Side-chain replacements in an antibody Fv against a Mycolicibacterium protein

The surface covered by this antibody Fv consisted of several helical stretches and an adjoining loop on a colicin D immunity protein domain-containing protein from Mycolicibacterium. It mixed aromatic, aliphatic and proline side chains with amides and acidic groups.

Target sequence: MIDHEKRLPDIFVYTDLIDRFIENSITASEFESAFLRAIKQEQRILGNPVYPILQELFEDTDAYVSDPSLRTEPEDLDDEQLRACARRARQALREVGYL

Starting Fv: VH: EVQLVESGGGLVQPGGSLRLSCAASGFKFSHSVMNWVRQAPGKGLEWVGEIRNKFMDYTTHYAESVKGRFTISRDDSKNSLYLQMNSLKTEDTAVYYCARLGQYTVTPRGLEALEDPWGQGTTVTVSS VL: DIVMTQTPLSLSVTPGQPASISCKSSQSLTGSNGLTFFNWVLQKPGQSPQRLIYEASKRDSGVPDRFSGSGSGTDFTLKISRVEAEDVGVYYCMQDLSLPTFGQGTKLEIK

Co-folded model of the target and the binder:
């Protein structure tokens, strides 16, 4: 019997960036640029459970402001706040079957 | 409280056009994936299409039966969802609903499902 | 597209008796962590659809405990332990793993 079992999509491009940022192999600014670029280039129809996890990290990354003098809004994030967001995303990805 | 209200339905001839609107309130509309679902008289529910949010660059996906004729758009500043229907056919006669379906949020406790609100529907009749 | 197939399509039940509706999906809706992206939706006469059950077995707010959902993978069941007059309507299964799709519907009537 051939079953059309759906498997979790390969998201290594995102998990690799997340891991490197958490481990300080890249800076917050480098993570921001690479992650937003990867999202902009995403062509797949991502669904549950991956979509909400990556969406939240995208929103966090979009709120990141690397220059402290430009952090003028309550929702603006600094480097360590963004890294905490990346750790939450990594944990959520582990819980749904990645990592 | 979460609300969705459709409008813009009416009688239209085959080959005509119509634009539906859906006004949203009580939730973060700009963070939501929004859907149109229709129901022909005496028939079941049929997904029409979706529009994603800024995260996926507002991409849209459509059921094959409407692809190329229908266009979904949104205006996050007005909390509004739209369905532009062109080249209408009698088979497009239905009640049209807007809905948020299958939305999850990430919490410290993991993924949690959100409400799936539906509007009251707006009726489109395509007849000669 | 994920195809959802309901049985039966029509059900006539004596008040106070149980009812059972089945739905099969063309592919698994259950992830490796056990999350199941399967829902039951009720449309009462003259009303908009409303979700009853999400994640295969969780009742939405305000849904009576006589409704219970079960199943995983591709096979799902909705049970109503004691059908009441207010339960009449059309029951749809729906998957929300990806682009949503619905079953054909099961019309529940009181006889």
């Amino acid at each position: 019997m051939i079953d059309h079992e759906k498997r979790l999509p390969d998201i290594f491009v995102y998990t690799d960036l997340i891991d490197r940022f958490i481990e300080n192999s890249i800076t917050a600014s480098e993570f921001e640029s690479a992650f937003l670029r990867a999202i902009k280039q995403e062509q797949r129809i991502l669904g549950n459970p991956v979509y909400p996890i990556l969406q939240e990290l995208f929103e966090d990354t979009d709120a990141y402001v690397s220059d402290p003098s430009l952090r003028t809004e309550p929702e603006d994030l600094d480097d360590e706040q963004l890294r905490a967001c990346a750790r939450r995303a990594r944990q959520a990805l582990r819980e749904v079957g990645y990592l | 409280e979460v609300q969705l209200v459709e409008s813009g339905g009416g009688l239209v001839q085959p080959g005509g056009s119509l634009r539906l609107s859906c006004a949203a309130s009580g939730f973060k509309f700009s963070h939501s994936v929004m859907n149109w679902v229709r129901q022909a008289p005496g028939k079941g529910l049929e997904w029409v299409g979706e529009i994603r949010n800024k995260f996926m660059d507002y991409t849209t996906h459509y059921a094959e039966s409407v692809k190329g004729r229908f266009t979904i758009s949104r205006d996050d500043s007005k909390n509004s969802l739209y369905l532009q229907m062109n080249s209408l056919k009698t088979e497009d006669t239905a009640v049209y609903y807007c809905a948020r379906l299958g939305q999850y949020t990430v919490t410290p406790r993991g993924l949690e499902a959100l409400e799936d609100p539906w509007g009251q529907g707006t009726t489109v009749t395509v007849s000669s | 597209d994920i195809v959802m197939t309901q049985t039966p399509l029509s059900l006539s039940v004596t008040p106070g008796q149980p009812a059972s509706i089945s739905c099969k999906s063309s592919q698994s809706l259950t992830g490796s962590n056990g999350l199941t992206f399967f829902n039951w939706v009720l449309q009462k006469p003259g009303q908009s659809p409303q979700r009853l059950i999400y994640e295969a077995s969780k009742r939405d707010s305000g849904v009576p405990d006589r409704f219970s959902g079960s199943g995983s993978g591709t096979d799902f069941t909705l049970k109503i332990s004691r059908v009441e007059a207010e339960d009449v309507g059309v029951y749809y299964c729906m998957q929300d793993l990806s682009l949503p799709t619905f079953g054909q519907g099961t019309k529940l009537e009181i006889k």

Residues are numbered sequentially along each chain, without an antibody numbering scheme. Binder residues are marked VH or VL, and unmarked residues belong to the target. At the start, VH CDR2 lay against the helical face around Tyr51, Gln55 and Phe58, and VH CDR1 reached Glu59. VH CDR3 and the VL loops gathered around Asn48 and Pro49. All structures and outcomes came from comparing computer predictions of the complex, and none was measured.

1. VL F37A was expected to be a far weaker binder than the starting design, which remained the running best. VL Phe37 had rested against Asn48 and Pro49 in the target loop, and the alanine candidate could not be placed reliably on the target. Aromatic rings pair well with proline, and a methyl group was probably too small to cover this patch.

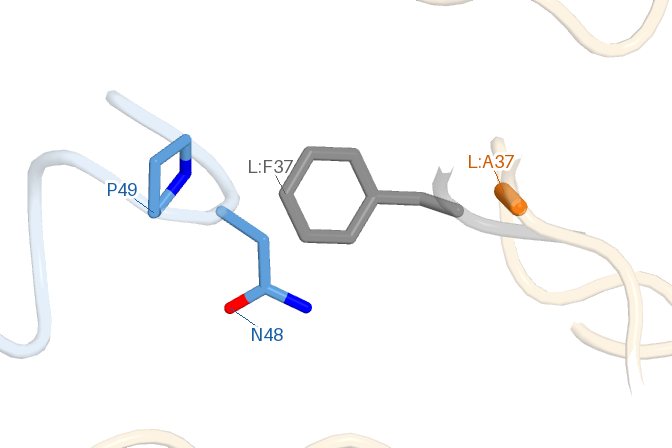
VL F37A beside Asn48 and Pro49, with the old side chain in gray, the new one in orange and target residues in blue. Here and below, any dashes link polar atoms that lie close in one sampled model; the text goes by what most predictions agree on, which may be fewer bonds.

2. With VH Y104V/L111I, the prediction was for a much weaker binder, and the pair was dropped. VH Tyr104 had lain against Asn48 and Pro52, while VH Leu111 touched Pro49, Pro52, Ile53 and Val96. No dependable binding mode emerged afterwards. Both new side chains branch close to the backbone and may have fitted this nonpolar surface poorly, but their effects could not be separated.

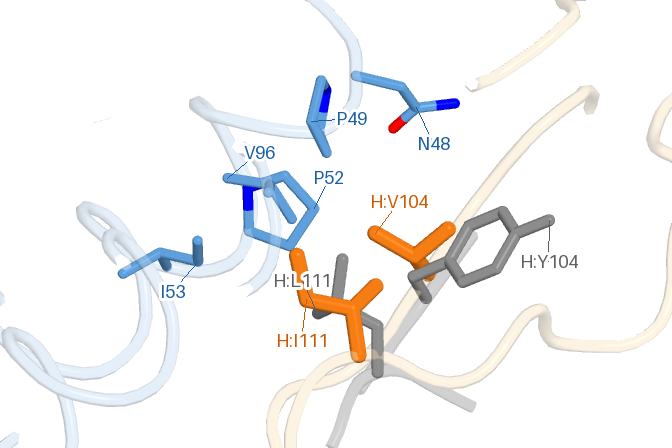
VH Y104V/L111I with Asn48, Pro49, Pro52, Ile53 and Val96 of the target.

3. The replacement VH F55Y gave a candidate expected to bind far more weakly, so it was not kept. VH Phe55 had nestled among Ile39, Tyr51, Leu54, Gln55 and Phe58. Tyrosine adds only a hydroxyl, yet the position of the Fv became uncertain. This largely hydrophobic pocket may have lacked either room for the extra oxygen or a hydrogen-bond partner to compensate for burying it.

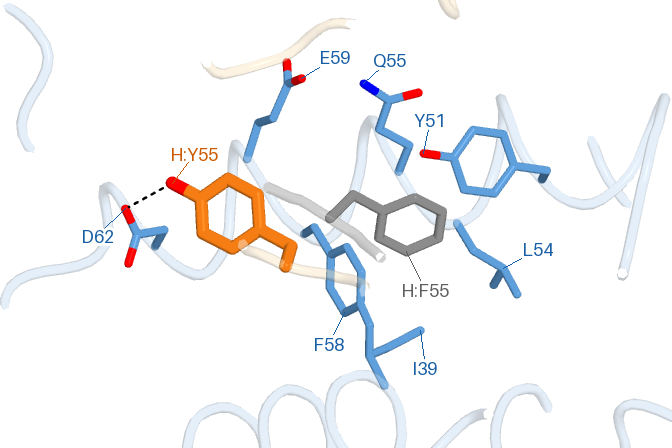
VH F55Y among target residues including Ile39, Tyr51, Leu54, Gln55 and Phe58.

4. VH F55S/VL S32T was also expected to be a far weaker binder and was set aside. Serine removed the ring from the pocket beside Phe58, while threonine added a methyl group where VL Ser32 had hydrogen-bonded to the backbone of Val96. The resulting model was too uncertain to show new contacts. Loss of the ring seemed the likelier cause, although neither replacement was tested alone.

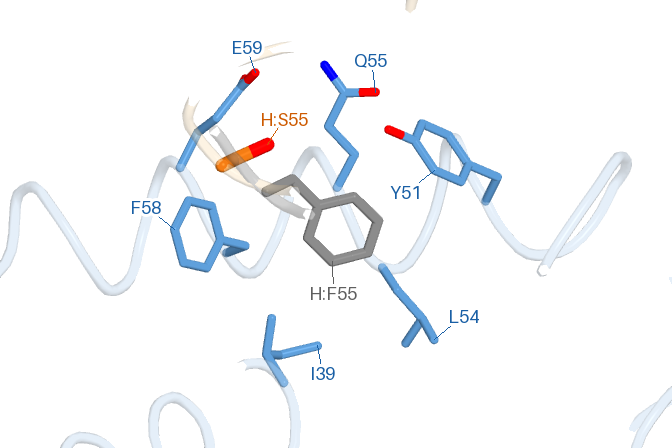
VH F55S laid onto the earlier design's pose, near Ile39, Tyr51, Leu54 and Phe58.

5. VH R52M/VL D96S left predicted binding about the same, and the running best did not change. VH Met52 still leaned on Tyr51 but lacked the arginine's hydrogen bond to the Leu46 backbone. VL Ser96 held Asn48 through its backbone, as the aspartate had. Elsewhere, VH Asn53 lost its bond to Gln55, VH Met56 left Ile39 and VH Leu111 left Val96. Unless the replacements offset each other, neither original charge was essential.

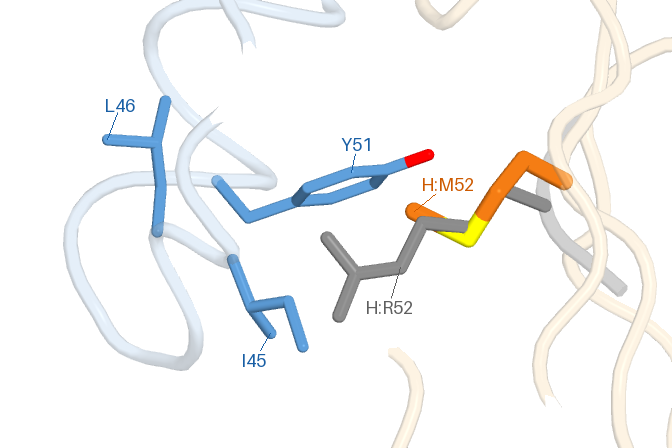
VH R52M next to Ile45, Leu46 and Tyr51 of the target.

6. For VH F55I, much weaker binding was predicted, and phenylalanine stayed. The candidate had no trustworthy placement on the target. Isoleucine is hydrophobic but lacks the broad, flat face that had met Tyr51 and Phe58, which suggested that the pocket selected for shape as well as for nonpolar character.

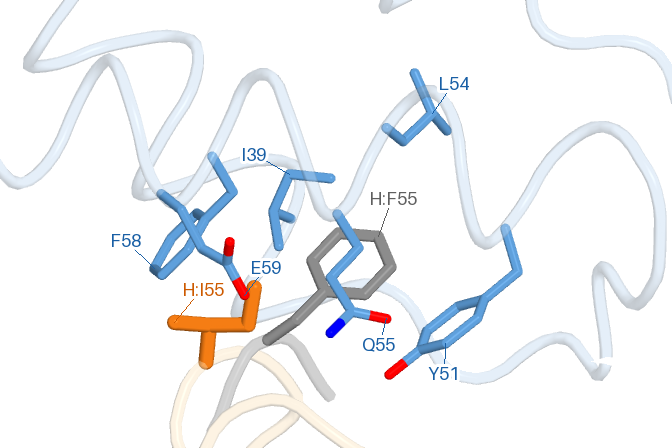
VH F55I with Ile39, Tyr51, Leu54, Gln55 and Phe58 around it.

7. VH H31S was expected to be a stronger binder and became the running best. VH His31 had made a backbone hydrogen bond to Gln55 and had both pressed against and hydrogen-bonded to Glu59. Serine kept the hydrogen bonds without the packing, while VH Leu111 lost touch with Ile53 and Val96. A small hydroxyl side chain may have met the carboxylate with less crowding, but the contacts alone did not explain the gain.

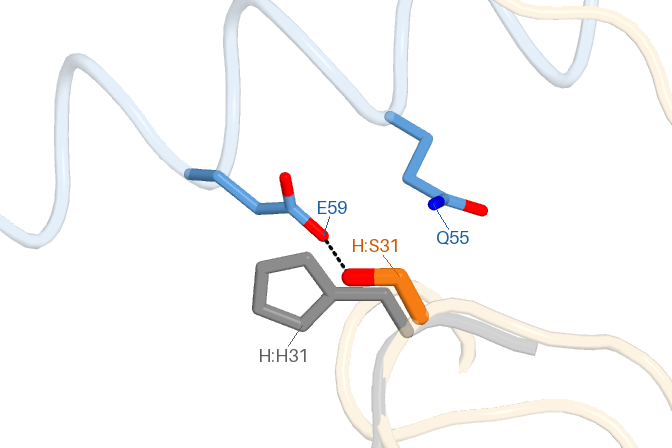
VH H31S beside Gln55 and Glu59 of the target.

8. Added to that design, VH F55V made for a far weaker predicted binder and was discarded. Its binding mode could not be settled. Valine is even shorter than isoleucine and presumably could not span the space between Ile39, Tyr51 and Phe58 that the ring had filled.

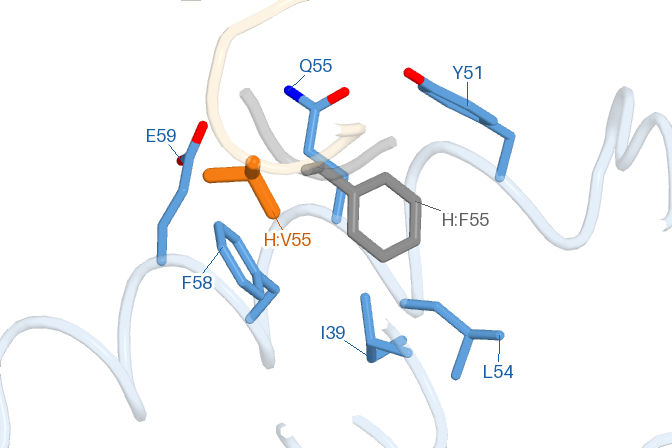
VH F55V superimposed on the earlier design's pose, with Ile39, Tyr51, Leu54 and Phe58.

9. The VH R52G candidate was expected to bind much more weakly than the running best and went no further. Glycine made no lasting target contact, giving up both the Leu46 hydrogen bond and the packing against Tyr51. VH Met56 also lost Glu42 and VL Asn33 stopped packing against Glu95, although VH Lys28 gained a salt bridge to Glu59. Since methionine had been tolerated in candidate 5, a long side chain against Tyr51 probably mattered more than the hydrogen bond. Glycine may also have loosened the loop.

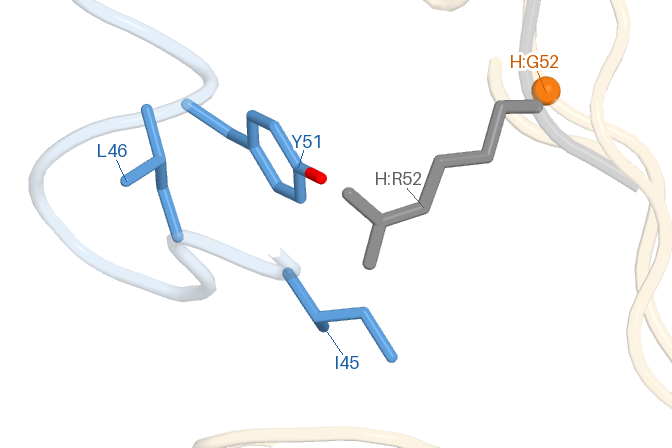
VH R52G near Ile45, Leu46 and Tyr51 of the target.

10. A weaker binder was expected from VL L97I/L99V, which was not carried forward. VL Ile97 preserved the main-chain hydrogen bond with Asn48 and added a contact with Lys6, and VH Leu111 regained Ile53. However, VL Val99 only grazed Ile45, against which leucine had packed. The shorter reach at VL position 99 was a plausible cause, though the pairing left that unproven.

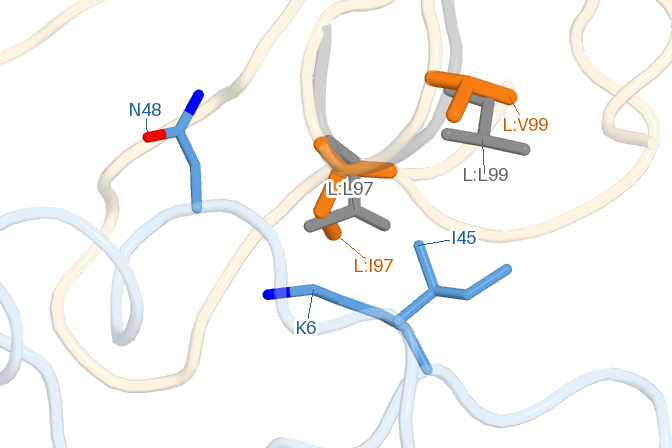
VL L97I/L99V with Lys6, Ile45 and Asn48 of the target.

11. VH F55I/VL N33F was predicted to be a far weaker binder, leaving the running best in place. VL Asn33 had hydrogen-bonded to the Glu95 backbone and lain against Glu95 and Val96, and a phenylalanine side chain cannot form such a bond. No reliable complex was obtained. Because VH F55I had been very damaging alone, this candidate said little about VL position 33.

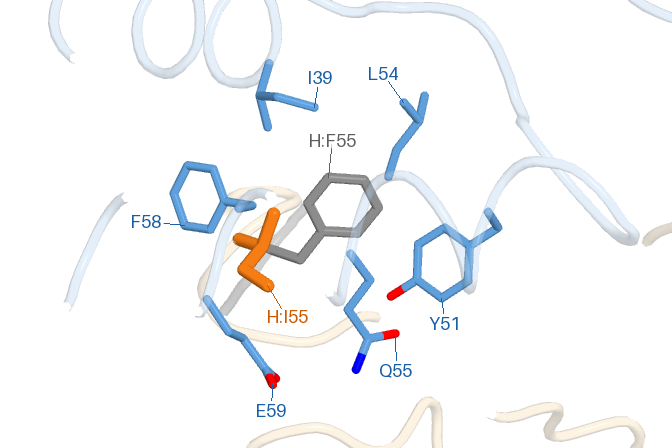
VH F55I shown against Ile39, Tyr51, Leu54, Gln55 and Phe58.

12. With VL L35V/L99I, expected binding fell sharply, and both leucines were retained. VL position 35 had no persistent target contact before or after, whereas VL Ile99 lost the contact with Ile45. VL Asn33 no longer packed against Glu95, and VH Lys28 again paired with Glu59. Together with candidate 10, this suggested that leucine's shape suited Ile45, although an indirect effect of VL L35V on its own loop remained possible.

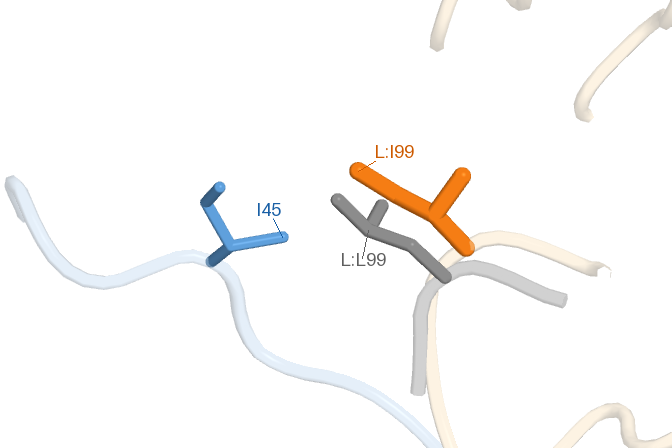
VL L99I beside Ile45 of the target.

13. VH F55Q/G102L was expected to be a much weaker binder and was rejected. The model gave no credible arrangement of the partners. Glutamine offered a polar amide to the hydrophobic pocket, while leucine added bulk where the backbone of VH Gly102 had hydrogen-bonded to Asn48. Either could have done harm, and the sensitivity of VH position 55 prevented a separate verdict on the glycine.

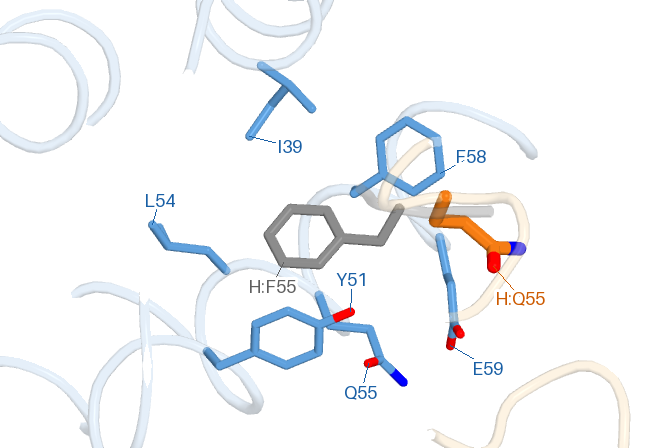
VH F55Q placed on the earlier design's pose, among Ile39, Tyr51, Leu54 and Phe58.

14. VH S31R/VL L97T yielded a stronger predicted binder, which took over as the running best. VH Arg31 kept the backbone bond to Gln55 and lay along Glu59, forming a salt bridge where serine had made a hydrogen bond. VL Thr97 kept the main-chain bond with Asn48 and reached Lys6, while VL Asn33 lost its packing against Glu95. Charge pairing or a smaller, more polar residue near Lys6 could each have helped, but neither was isolated.

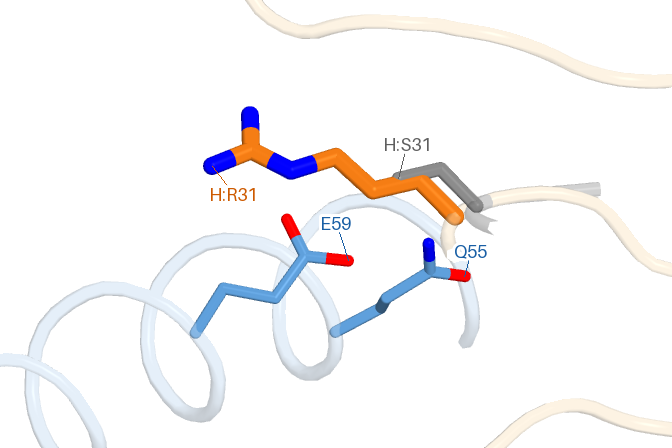
VH S31R next to Gln55 and Glu59 of the target.

15. VH R31S/N53T was expected to be a stronger binder still and was kept. VH Asn53 had hydrogen-bonded only to Tyr51 in the running best. Threonine bonded to Tyr51 through both backbone and side chain, and it also hydrogen-bonded to and packed against Gln55. VH Ser31 returned to a hydrogen bond with Glu59, VH Lys28 took up the salt bridge, and VH Met56 lost Ile39. Threonine's hydroxyl and methyl groups plausibly suited this partly polar helix face, though the rearrangement at Glu59 may have contributed.

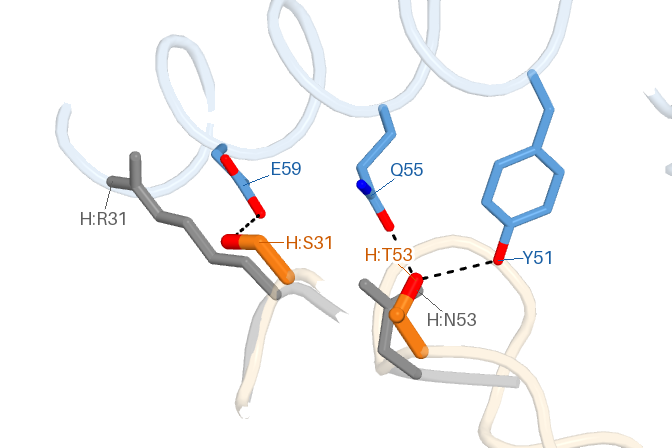
VH R31S/N53T with Tyr51, Gln55 and Glu59 of the target.

Candidate 15 was the best design overall and was expected to be a far stronger binder than the start, from which it differed by VH H31S/N53T and VL L97T. In its confidently modelled interface, VL Ser28 and VL Thr30 also engaged the target's N-terminal stretch from His4 to Lys6.

Final Fv: VH: EVQLVESGGGLVQPGGSLRLSCAASGFKFSSSVMNWVRQAPGKGLEWVGEIRTKFMDYTTHYAESVKGRFTISRDDSKNSLYLQMNSLKTEDTAVYYCARLGQYTVTPRGLEALEDPWGQGTTVTVSS VL: DIVMTQTPLSLSVTPGQPASISCKSSQSLTGSNGLTFFNWVLQKPGQSPQRLIYEASKRDSGVPDRFSGSGSGTDFTLKISRVEAEDVGVYYCMQDTSLPTFGQGTKLEIK

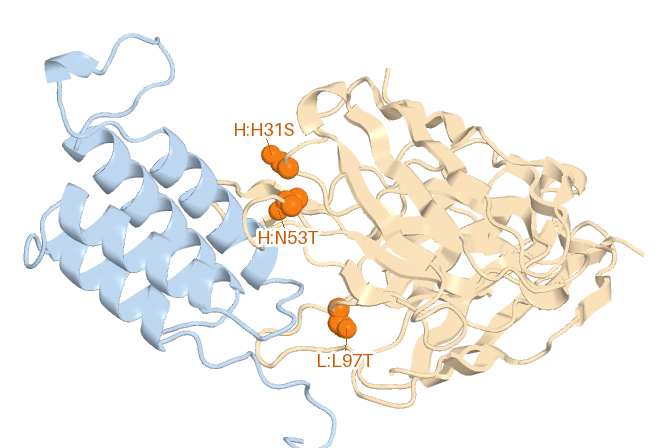
The whole final complex, with the target in pale blue, the binder in pale orange and side chains that differ from the start as orange spheres.

Above all, the predictions favored phenylalanine at VH position 55, in the pocket lined by Ile39, Tyr51, Leu54 and Phe58. Around it they favored a long side chain at VH 52 against Tyr51, and hydrogen-bonding partners for Tyr51, Gln55 and Glu59, best supplied by VH Thr53 together with VH Ser31. On the target loop, they favored the ring of VL Phe37 over Asn48 and Pro49 and, less certainly, VL Leu99 against Ile45 and VH Tyr104 and VH Leu111 over the prolines. VL positions 96 and 97 held Asn48 through their backbones and appeared more open to change, with threonine at VL 97 in the best design. The replacements to avoid were those that removed either phenylalanine ring, added a hydroxyl to VH Phe55, stripped the side chain from VH 52 or gave up the packing on Ile45.